The target, an AHH domain-containing protein from Enterobacteriaceae: MAKGDYGKMPTFPGWQKHHNIPQNMATHSAIVDSGFDIHNSRNITTLPKTGSIDTARTVHSGMHTGDYDRMVKNALDQIDSLNASPEIKKMHIEALSDDIGNKLRTKQITLNAAC

The starting antibody Fv: VH: EVQLVESGGGLVQPGGSLRLSCAASGFTDDDKFENWVRQAPGKGLEWVGEIVQNDGKPTTHYAESVKGRFTISRDDSKNSLYLQMNSLKTEDTAVYYCARLHYSYSGSSYELSYNDPWGQGTTVTVSS VL: DIVMTQTPLSLSVTPGQPASISCKSSQSLKILFTSPRLNWVLQKPGQSPQRLIYEISNRASGVPDRFSGSGSGTDFTLKISRVEAEDVGVYYCMQSLQPVTFGQGTKLEIK

A model of the two together, with the target as the first chain:
């Protein structure tokens, strides 16, 4: 499958392109039914691989935490359960993605487990 | 500068039909989240239905009290919203407003969409 | 459907005194850490509804700062710090998380 905007976005040494709503949610019923494009640049936040590269943003040093993926899945479950049209659900998913991105850019949520 | 203007209200008998129009002007965003809201005499506000259009295929959603009797549509060439009301009942008597009530995303741009004014309303009276 | 419940349904206030209106939703109006989709609308006598507050506490354009909103979970409050004669009308809370529903309205009168 072509990865749309994600594939076209530049990469930089020491930085990682991150899906705000993770790729493993692509088959979630809220994503499928709404038609939300998980590879749209709106759902992508560029994050540093180490804290020395950037001190403002959340560090993306490896795999997502189970807590992060569970948080996003729970939000998608809530959206899925709304008595709303697919287009309204898409608006909520877009808002969710934007809010997660903002939190990542300001180091307000954690991506990686302490190993 | 943003305006919504309703028209087409009037007196009809029970079982009759009426089509309301809502002309829109001054909007600068692409999102279409238009709603019909009504207010029976001396009563509160009641949502009637919505049309949501983002990429040319509209979706509609209706209150149970009007489902199957009312149809919302848009004519983008006239920048107009319509409410086709069939099988009218006396309880459909109300002032009908059009308004944009949903917003497309969070962040600073929500404020612009939310500040859109309501229309002035058009009165529908269903009476024998 | 999300049910919105307002109290009181009627309120009579001496000019210059504060007023407070409560609104309760039958379920949460937020998704994750988004602002809750709770809004307030005022309908003055003989007028169309006008927007007052969006996302709990943000005043719409032109709304005086004597109007404030607060709340969390399913409990929300609209406050007017000093009621003026121009504030008379019916106040509705409404949710915009899914197809819009309104509270019953609170009629504010001057005494």
């Amino acid at each position: 499958m072509a990865k749309g905007d994600y594939g076209k976005m530049p990469t930089f040494p020491g930085w990682q392109k991150h899906h705000n709503i993770p790729q493993n949610m692509a088959t979630h019923s809220a994503i499928v039914d709404s038609g939300f494009d998980i590879h749209n640049s709106r759902n992508i936040t560029t994050l540093p691989k180490t804290g020395s590269i950037d001190t403002a943003r959340t560090v993306h040093s490896g795999m997502h935490t189970g807590d992060y993926d569970r948080m996003v899945k729970n939000a998608l479950d809530q959206i899925d359960s709304l008595n709303a049209s697919p287009e309204i659900k898409k608006m909520h998913i877009e808002a969710l993605s934007d809010d997660i991105g903002n939190k990542l850019r300001t180091k307000q949520i954690t991506l990686n487990a302490a190993c | 500068e943003v305006q919504l203007v309703e028209s087409g209200g009037g007196l009809v008998q029970p079982g009759g039909s009426l089509r309301l129009s809502c002309a829109a002007s001054g909007f600068t965003d692409d999102d279409k989240f238009e709603n019909w809201v009504r207010q029976a005499p001396g009563k509160g506000l009641e949502w009637v239905g919505e049309i949501v259009q983002n990429d040319g295929k509209p979706t509609t959603h209706y209150a149970e009290s009007v489902k199957g009797r009312f149809t919302i549509s848009r004519d983008d060439s006239k920048n107009s919203l319509y409410l086709q009301m069939n099988s009218l009942k006396t309880e459909d008597t109300a002032v009908y407003y059009c308004a944009r009530l949903h917003y497309s995303y969070s962040g600073s741009s929500y404020e612009l969409s939310y500040n859109d004014p309501w229309g002035q309303g058009t009165t529908v009276t269903v009476s024998s | 459907d999300i049910v919105m419940t307002q109290t009181p349904l009627s309120l009579s206030v001496t000019p210059g005194q504060p007023a407070s209106i409560s609104c309760k939703s039958s379920q949460s109006l937020k998704i994750l850490f988004t602002s809750p989709r709770l809004n307030w609308v005022l309908q003055k006598p003989g007028q169309s509804p006008q927007r007052l507050i969006y996302e709990i506490s943000n005043r719409a354009s032109g709304v005086p700062d004597r109007f404030s909103g607060s709340g969390s979970g399913t409990d929300f409050t609209l406050k007017i710090s000093r009621v003026e004669a121009e504030d008379v009308g019916v106040y509705y809370c409404m949710q915009s998380l899914q197809p819009v529903t309104f509270g019953q309205g609170t009629k504010l009168e001057i005494k």

The site was a largely helical face of the target. Light-chain CDR-L1 lay against a hydrophobic patch formed by Met71, Ala75, Ile79, Leu96 and Ile100, while CDR-L3 met His92 and the loop from Leu82 to Ala84. The heavy chain covered Glu87, Ile88 and Met91.

Residues are numbered sequentially along each chain, not by an antibody convention. All structures and outcomes here were predicted by computation, and none was checked at the bench. Each design was built on, and compared with, the best so far, called the working design.

## Design 1: Y103F and L97N

Heavy-chain Y103F with light-chain L97N gave a large predicted loss, and both were dropped. Tyr103 had only grazed target Met91, whereas Leu97 had rested against target Leu82 and made a backbone hydrogen bond to His92. The new complex could not be modelled reliably. A polar asparagine may suit Leu82 poorly, but neither swap was tried alone.

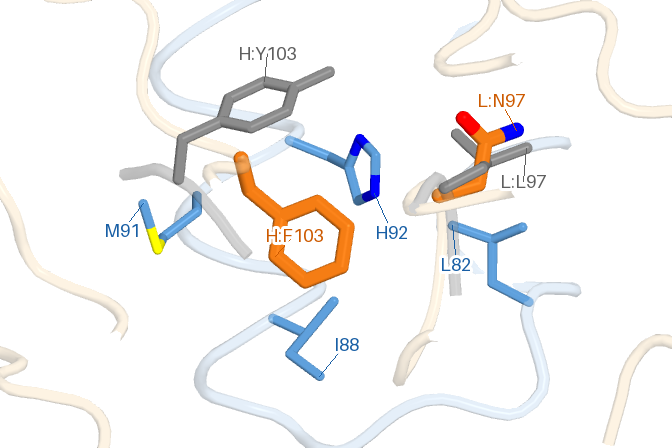
Light-chain L97N and heavy-chain Y103F, with old side chains gray, new ones orange, and target Leu82, Ile88, Met91 and His92 blue. Only one of the repeated predictions is pictured each time, with dashes for its possible hydrogen bonds; the text follows the consensus of the predictions, so the two can differ.

## Design 2: V52R and L32V

Pairing heavy-chain V52R with light-chain L32V brought a predicted loss, so the start remained the working design. Val52 had touched target Glu87 and Ile88, and Leu32 had reached across the hydrophobic patch. Arginine may have been too bulky, or the branched valine awkward in the loop, but the variant's placement was too uncertain to tell.

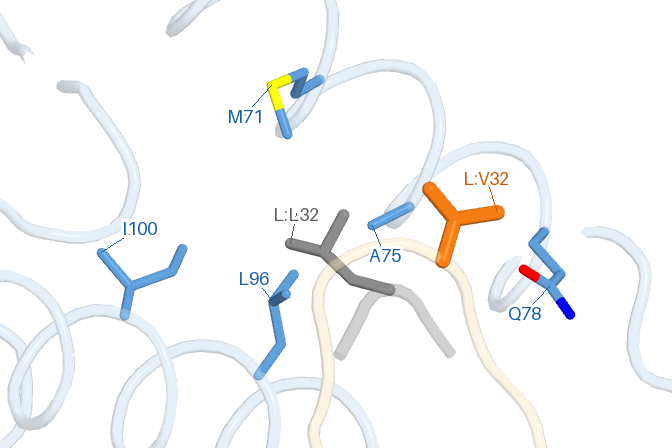
Light-chain L32V beside target Met71, Ala75, Gln78, Leu96 and Ile100.

## Design 3: Y105R and L32P

Heavy-chain Y105R and light-chain L32P produced a large predicted gain, and this became the working design. Tyr105 had brushed target Arg42, Ala95 and Asp98, while arginine brushed only Arg42. Pro32 kept leucine's contact with target Ala75 but gave up Met71, Leu96 and Ile100.

The surroundings also shifted. Light-chain Lys30, Ile31 and Phe33 let go of target Gln78, His92 and Lys103, respectively. Heavy-chain Asn54 and Asp55 engaged target Lys90, the latter through a salt bridge, and heavy-chain His61 met target Ser85. Proline restricts the backbone and may have favored a better-seated CDR-L1, although the credit could not be divided between the swaps.

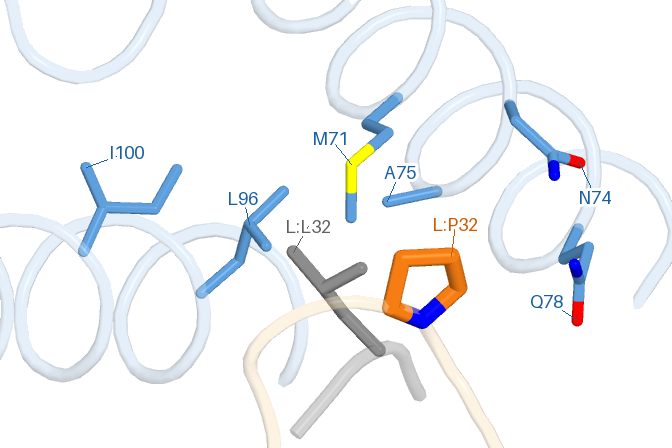
Light-chain L32P with target residues including Met71, Ala75, Leu96 and Ile100.

## Design 4: E50F

The heavy-chain swap E50F led to a predicted loss and was not kept. Glu50 had scarcely reached target Ile88. Phenylalanine packed against it, but heavy-chain His102 lost its own contact with that residue. The ring may simply have displaced a useful neighbor.

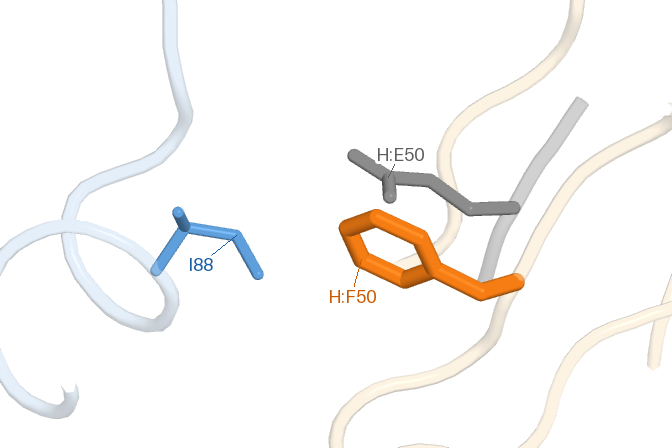
Heavy-chain E50F next to target Ile88.

## Design 5: H102Y and I31L

Heavy-chain H102Y plus light-chain I31L was set aside after a predicted loss. Tyrosine touched target Ile88 and Met91, as histidine had. Leu31 held target Ile79 but lost Ala75, suggesting that isoleucine's branching fitted better. Elsewhere, light-chain Arg37 gained a hydrogen bond to target His92, and light-chain Gln98 lost its bond to the target Asn83 backbone. Either swap could have been responsible.

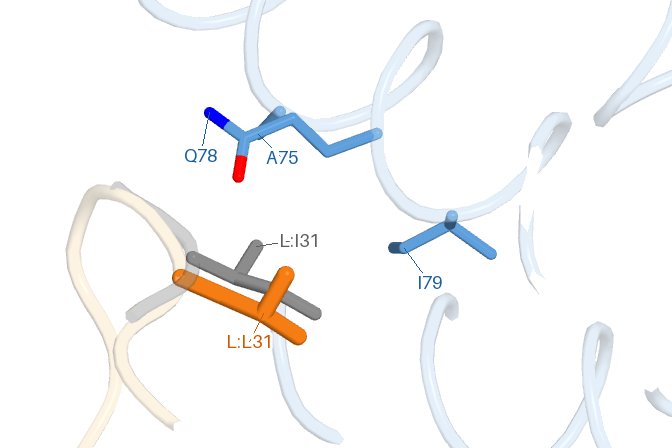
Light-chain I31L beside target Ala75, Gln78 and Ile79.

## Design 6: P32L and Q98E

With light-chain P32L and Q98E came a large predicted loss, and the working design stood. Leucine reached target Met71 and Leu96 again, and the earlier CDR-L1 contacts with Gln78, His92 and Lys103 returned. Light-chain Phe33, however, left target Tyr68 and Val72. Glu98 preserved glutamine's contacts with target Leu82 and Asn83 while adding a negative charge. The cost may have come from the rearranged loop, from partly burying that charge, or from both.

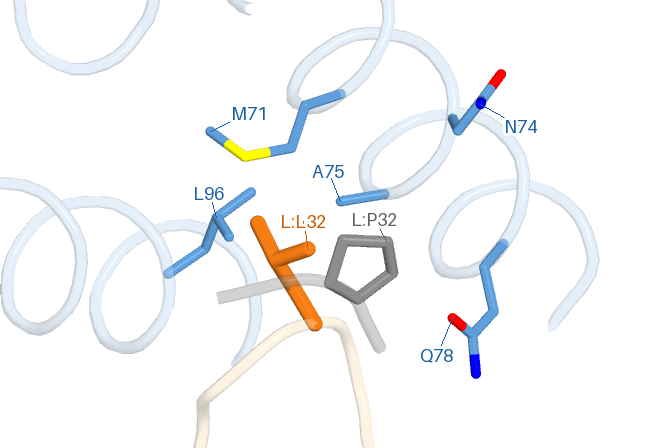
Light-chain P32L among target Met71, Asn74, Ala75, Gln78 and Leu96.

## Design 7: P99Y

On its own, light-chain P99Y yielded a predicted gain and was carried forward. Proline had touched target Ala84. Tyrosine kept that contact, leaned on Asn83 and formed a backbone-to-backbone hydrogen bond with it. Proline lacks an amide hydrogen, so replacing it plausibly freed the main chain to pair with the target loop. This apparently outweighed the light-chain packing lost at target Tyr68, Leu82 and His92.

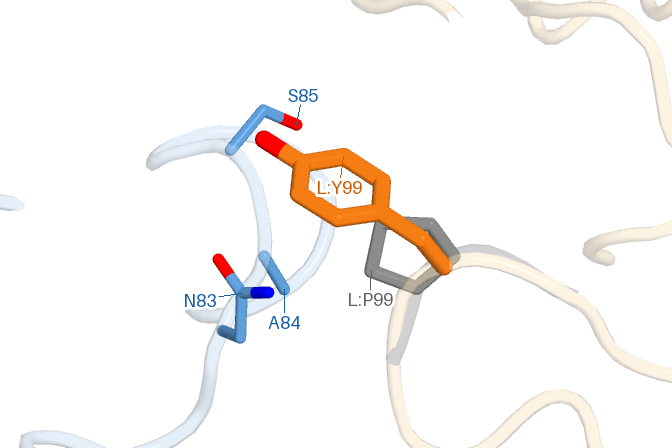
Light-chain P99Y beside target Asn83, Ala84 and Ser85.

## Design 8: S108L and Y99L

Heavy-chain S108L with light-chain Y99L left the prediction essentially unchanged, and neither was adopted. Position 108 made no lasting target contact in either form. Leu99 lost target Ala84 but retained the packing and backbone bond with Asn83. Unless the swaps offset each other, that bond probably mattered more than the aromatic ring.

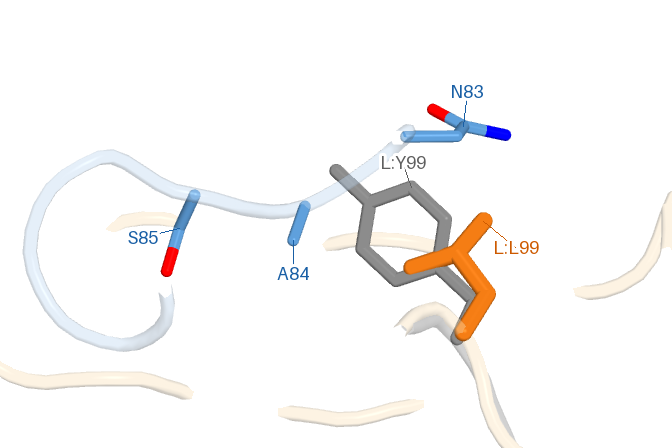
Light-chain Y99L with target Asn83, Ala84 and Ser85.

## Design 9: G107Y and P32L

Combining heavy-chain G107Y with light-chain P32L resulted in a predicted loss, so both were discarded. Neither residue at 107 engaged the target steadily. Leu32 again spread over the hydrophobic patch, while light-chain Ile31 lost target Ala75 and light-chain Phe33 lost target Val72 and Leu96. Leucine seemed to compete with its neighbors, though removing a flexible glycine could also have strained CDR-H3.

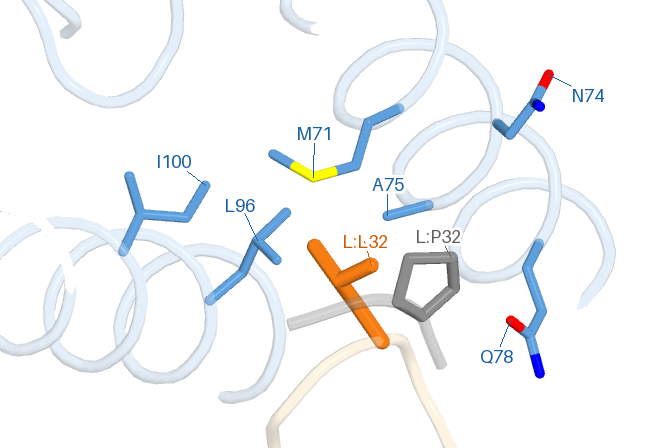
Light-chain P32L with target residues including Met71, Ala75, Leu96 and Ile100.

## Design 10: R105E and P32Y

Heavy-chain R105E and light-chain P32Y together caused a large predicted loss and were rejected. In the working design, Arg105 by now lay against target Ala95 and formed a salt bridge with Asp99. Glutamate held neither, as might be expected of an acid facing another acid. Tyr32 kept target Ala75 and added Asn74 and a backbone hydrogen bond to Gln78, while light-chain Thr34 lost target Asp99. Charge reversal and removal of the proline were both plausible causes.

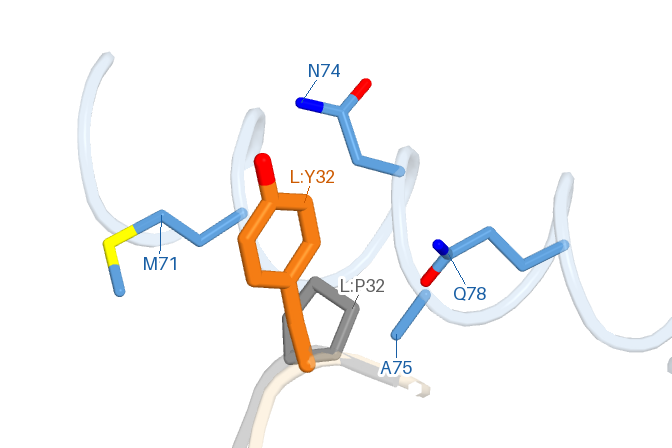
Light-chain P32Y beside target Met71, Asn74, Ala75 and Gln78.

## Design 11: L97Y

Light-chain L97Y registered a predicted loss, and leucine stayed. Tyrosine preserved the contact with target Leu82 and the backbone bond to His92, and also packed against that histidine. The contacts did not explain the loss.

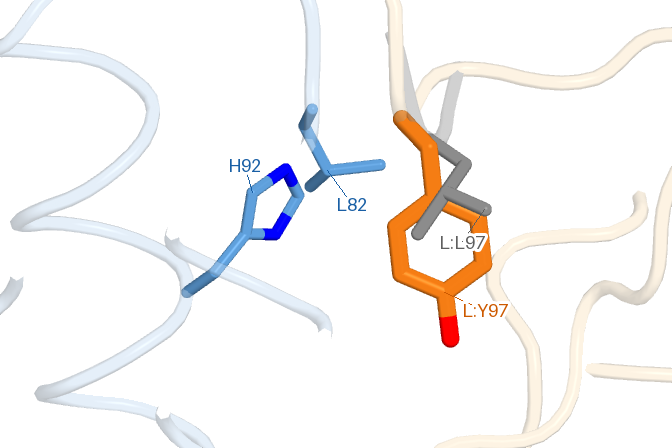
Light-chain L97Y with target Leu82 and His92.

## Design 12: Y103L and Q98L

For heavy-chain Y103L with light-chain Q98L, the result was a predicted loss, and neither was retained. Position 103 lost its faint touch on target Met91, and heavy-chain Phe33 and His102 came away from target Ile88. Leu98 met target Ala84 in place of Asn83 and could not reproduce glutamine's hydrogen bond to the Asn83 backbone. Either disturbance may have contributed.

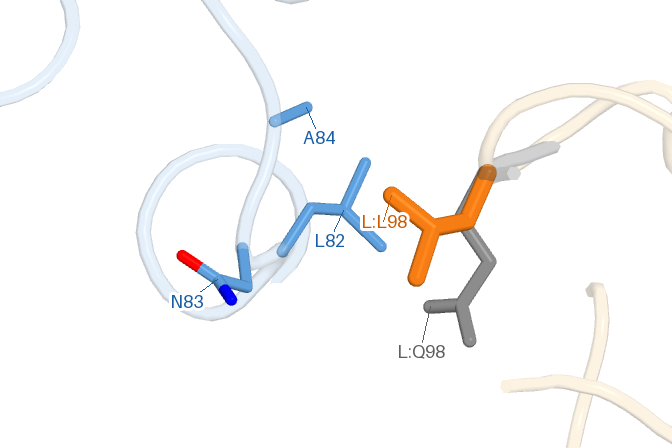
Light-chain Q98L beside target Leu82, Asn83 and Ala84.

## Design 13: K30R

Light-chain K30R brought no clear predicted gain or loss, so lysine remained. Both basic side chains merely skimmed target Gln78, consistent with a peripheral position.

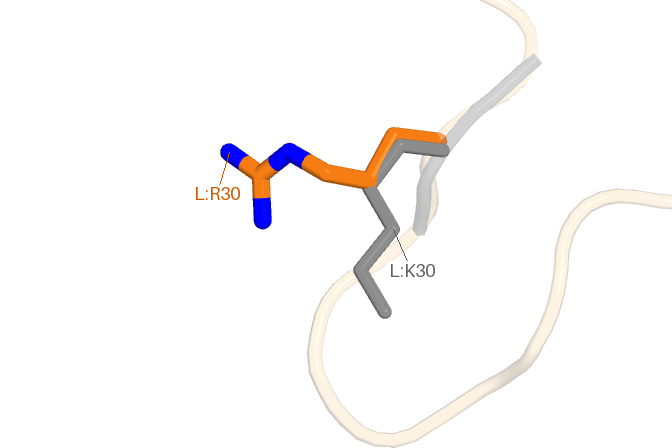
Light-chain K30R, with no target residue near enough to be drawn.

## Design 14: S96N

After light-chain S96N, the prediction was about level, and the swap was not taken up. Asparagine, like serine, only grazed target His92. Light-chain Ile31 and Leu97 gained packing against that histidine, without evident benefit.

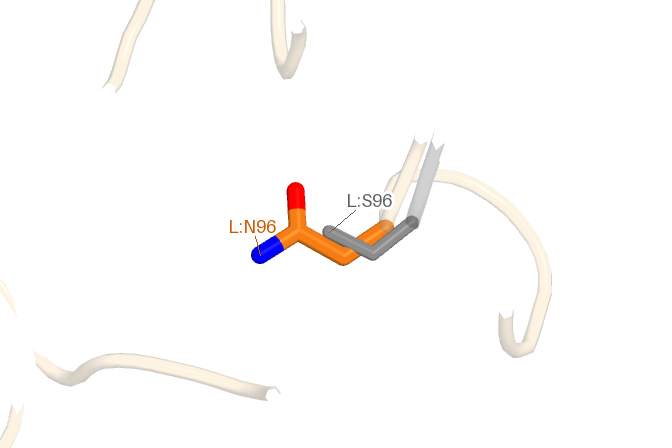
Light-chain S96N, with no target residue within drawing range.

## Design 15: K30L

Light-chain K30L was predicted to be roughly neutral, leaving the working design in place. Leucine touched target Gln78 as lightly as lysine had, which suggested that the positive charge contributed little here.

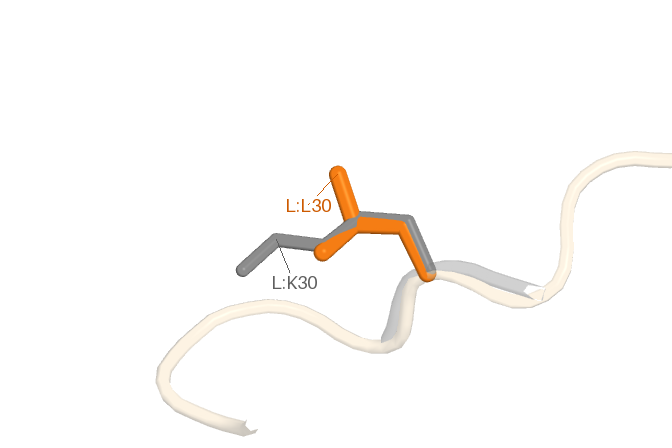
Light-chain K30L, with no target residue close enough to appear.

## The overall best design

Design 7 was the best of the series, with heavy-chain Y105R and light-chain L32P and P99Y adding up to a large predicted gain over the start.

Its sequence: VH: EVQLVESGGGLVQPGGSLRLSCAASGFTDDDKFENWVRQAPGKGLEWVGEIVQNDGKPTTHYAESVKGRFTISRDDSKNSLYLQMNSLKTEDTAVYYCARLHYSRSGSSYELSYNDPWGQGTTVTVSS VL: DIVMTQTPLSLSVTPGQPASISCKSSQSLKIPFTSPRLNWVLQKPGQSPQRLIYEISNRASGVPDRFSGSGSGTDFTLKISRVEAEDVGVYYCMQSLQYVTFGQGTKLEIK

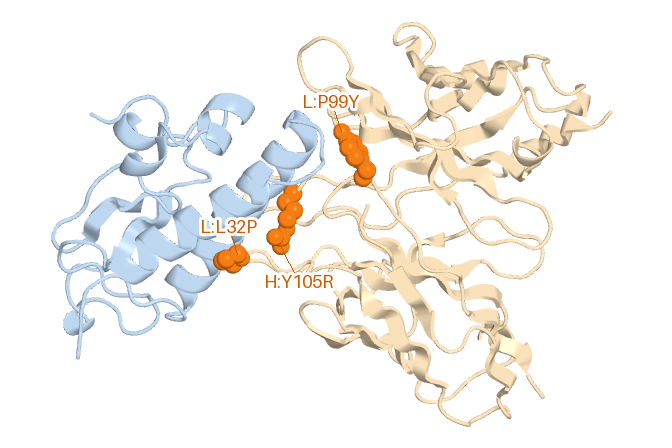
The whole final complex, with the target pale blue, the binder pale orange and the side chains that differ from the start as orange spheres.

In this confidently modelled interface, CDR-L1 covered the target's hydrophobic patch. The predictions favored a branched light-chain Ile31 against target Ala75 and Ile79, followed by a compact, rigid Pro32. The aromatic light-chain Phe33 then spanned target Met71, Val72, Leu96, Ile100 and Ile109. On the heavy chain, they favored a positive side chain at 105 facing target Asp99, with Phe33 and His102 resting on target Ile88. The preferences at light-chain 31 and 32 and heavy-chain 105 were inferred only from paired swaps.

Along the target loop, the predictions favored an aliphatic light-chain Leu97 against Leu82, a neutral hydrogen-bonding light-chain Gln98, and a residue at light-chain 99 whose backbone could pair with target Asn83. Light-chain 30 and 96 tolerated the swaps tried.

Single swaps argued against phenylalanine at heavy-chain 50, tyrosine at light-chain 97 and proline at light-chain 99. Paired swaps argued less firmly against bulk at light-chain 32 and acids at heavy-chain 105 or light-chain 98. Overall, the predictions favored side chains that left their neighbors well seated over those that simply reached more of the target.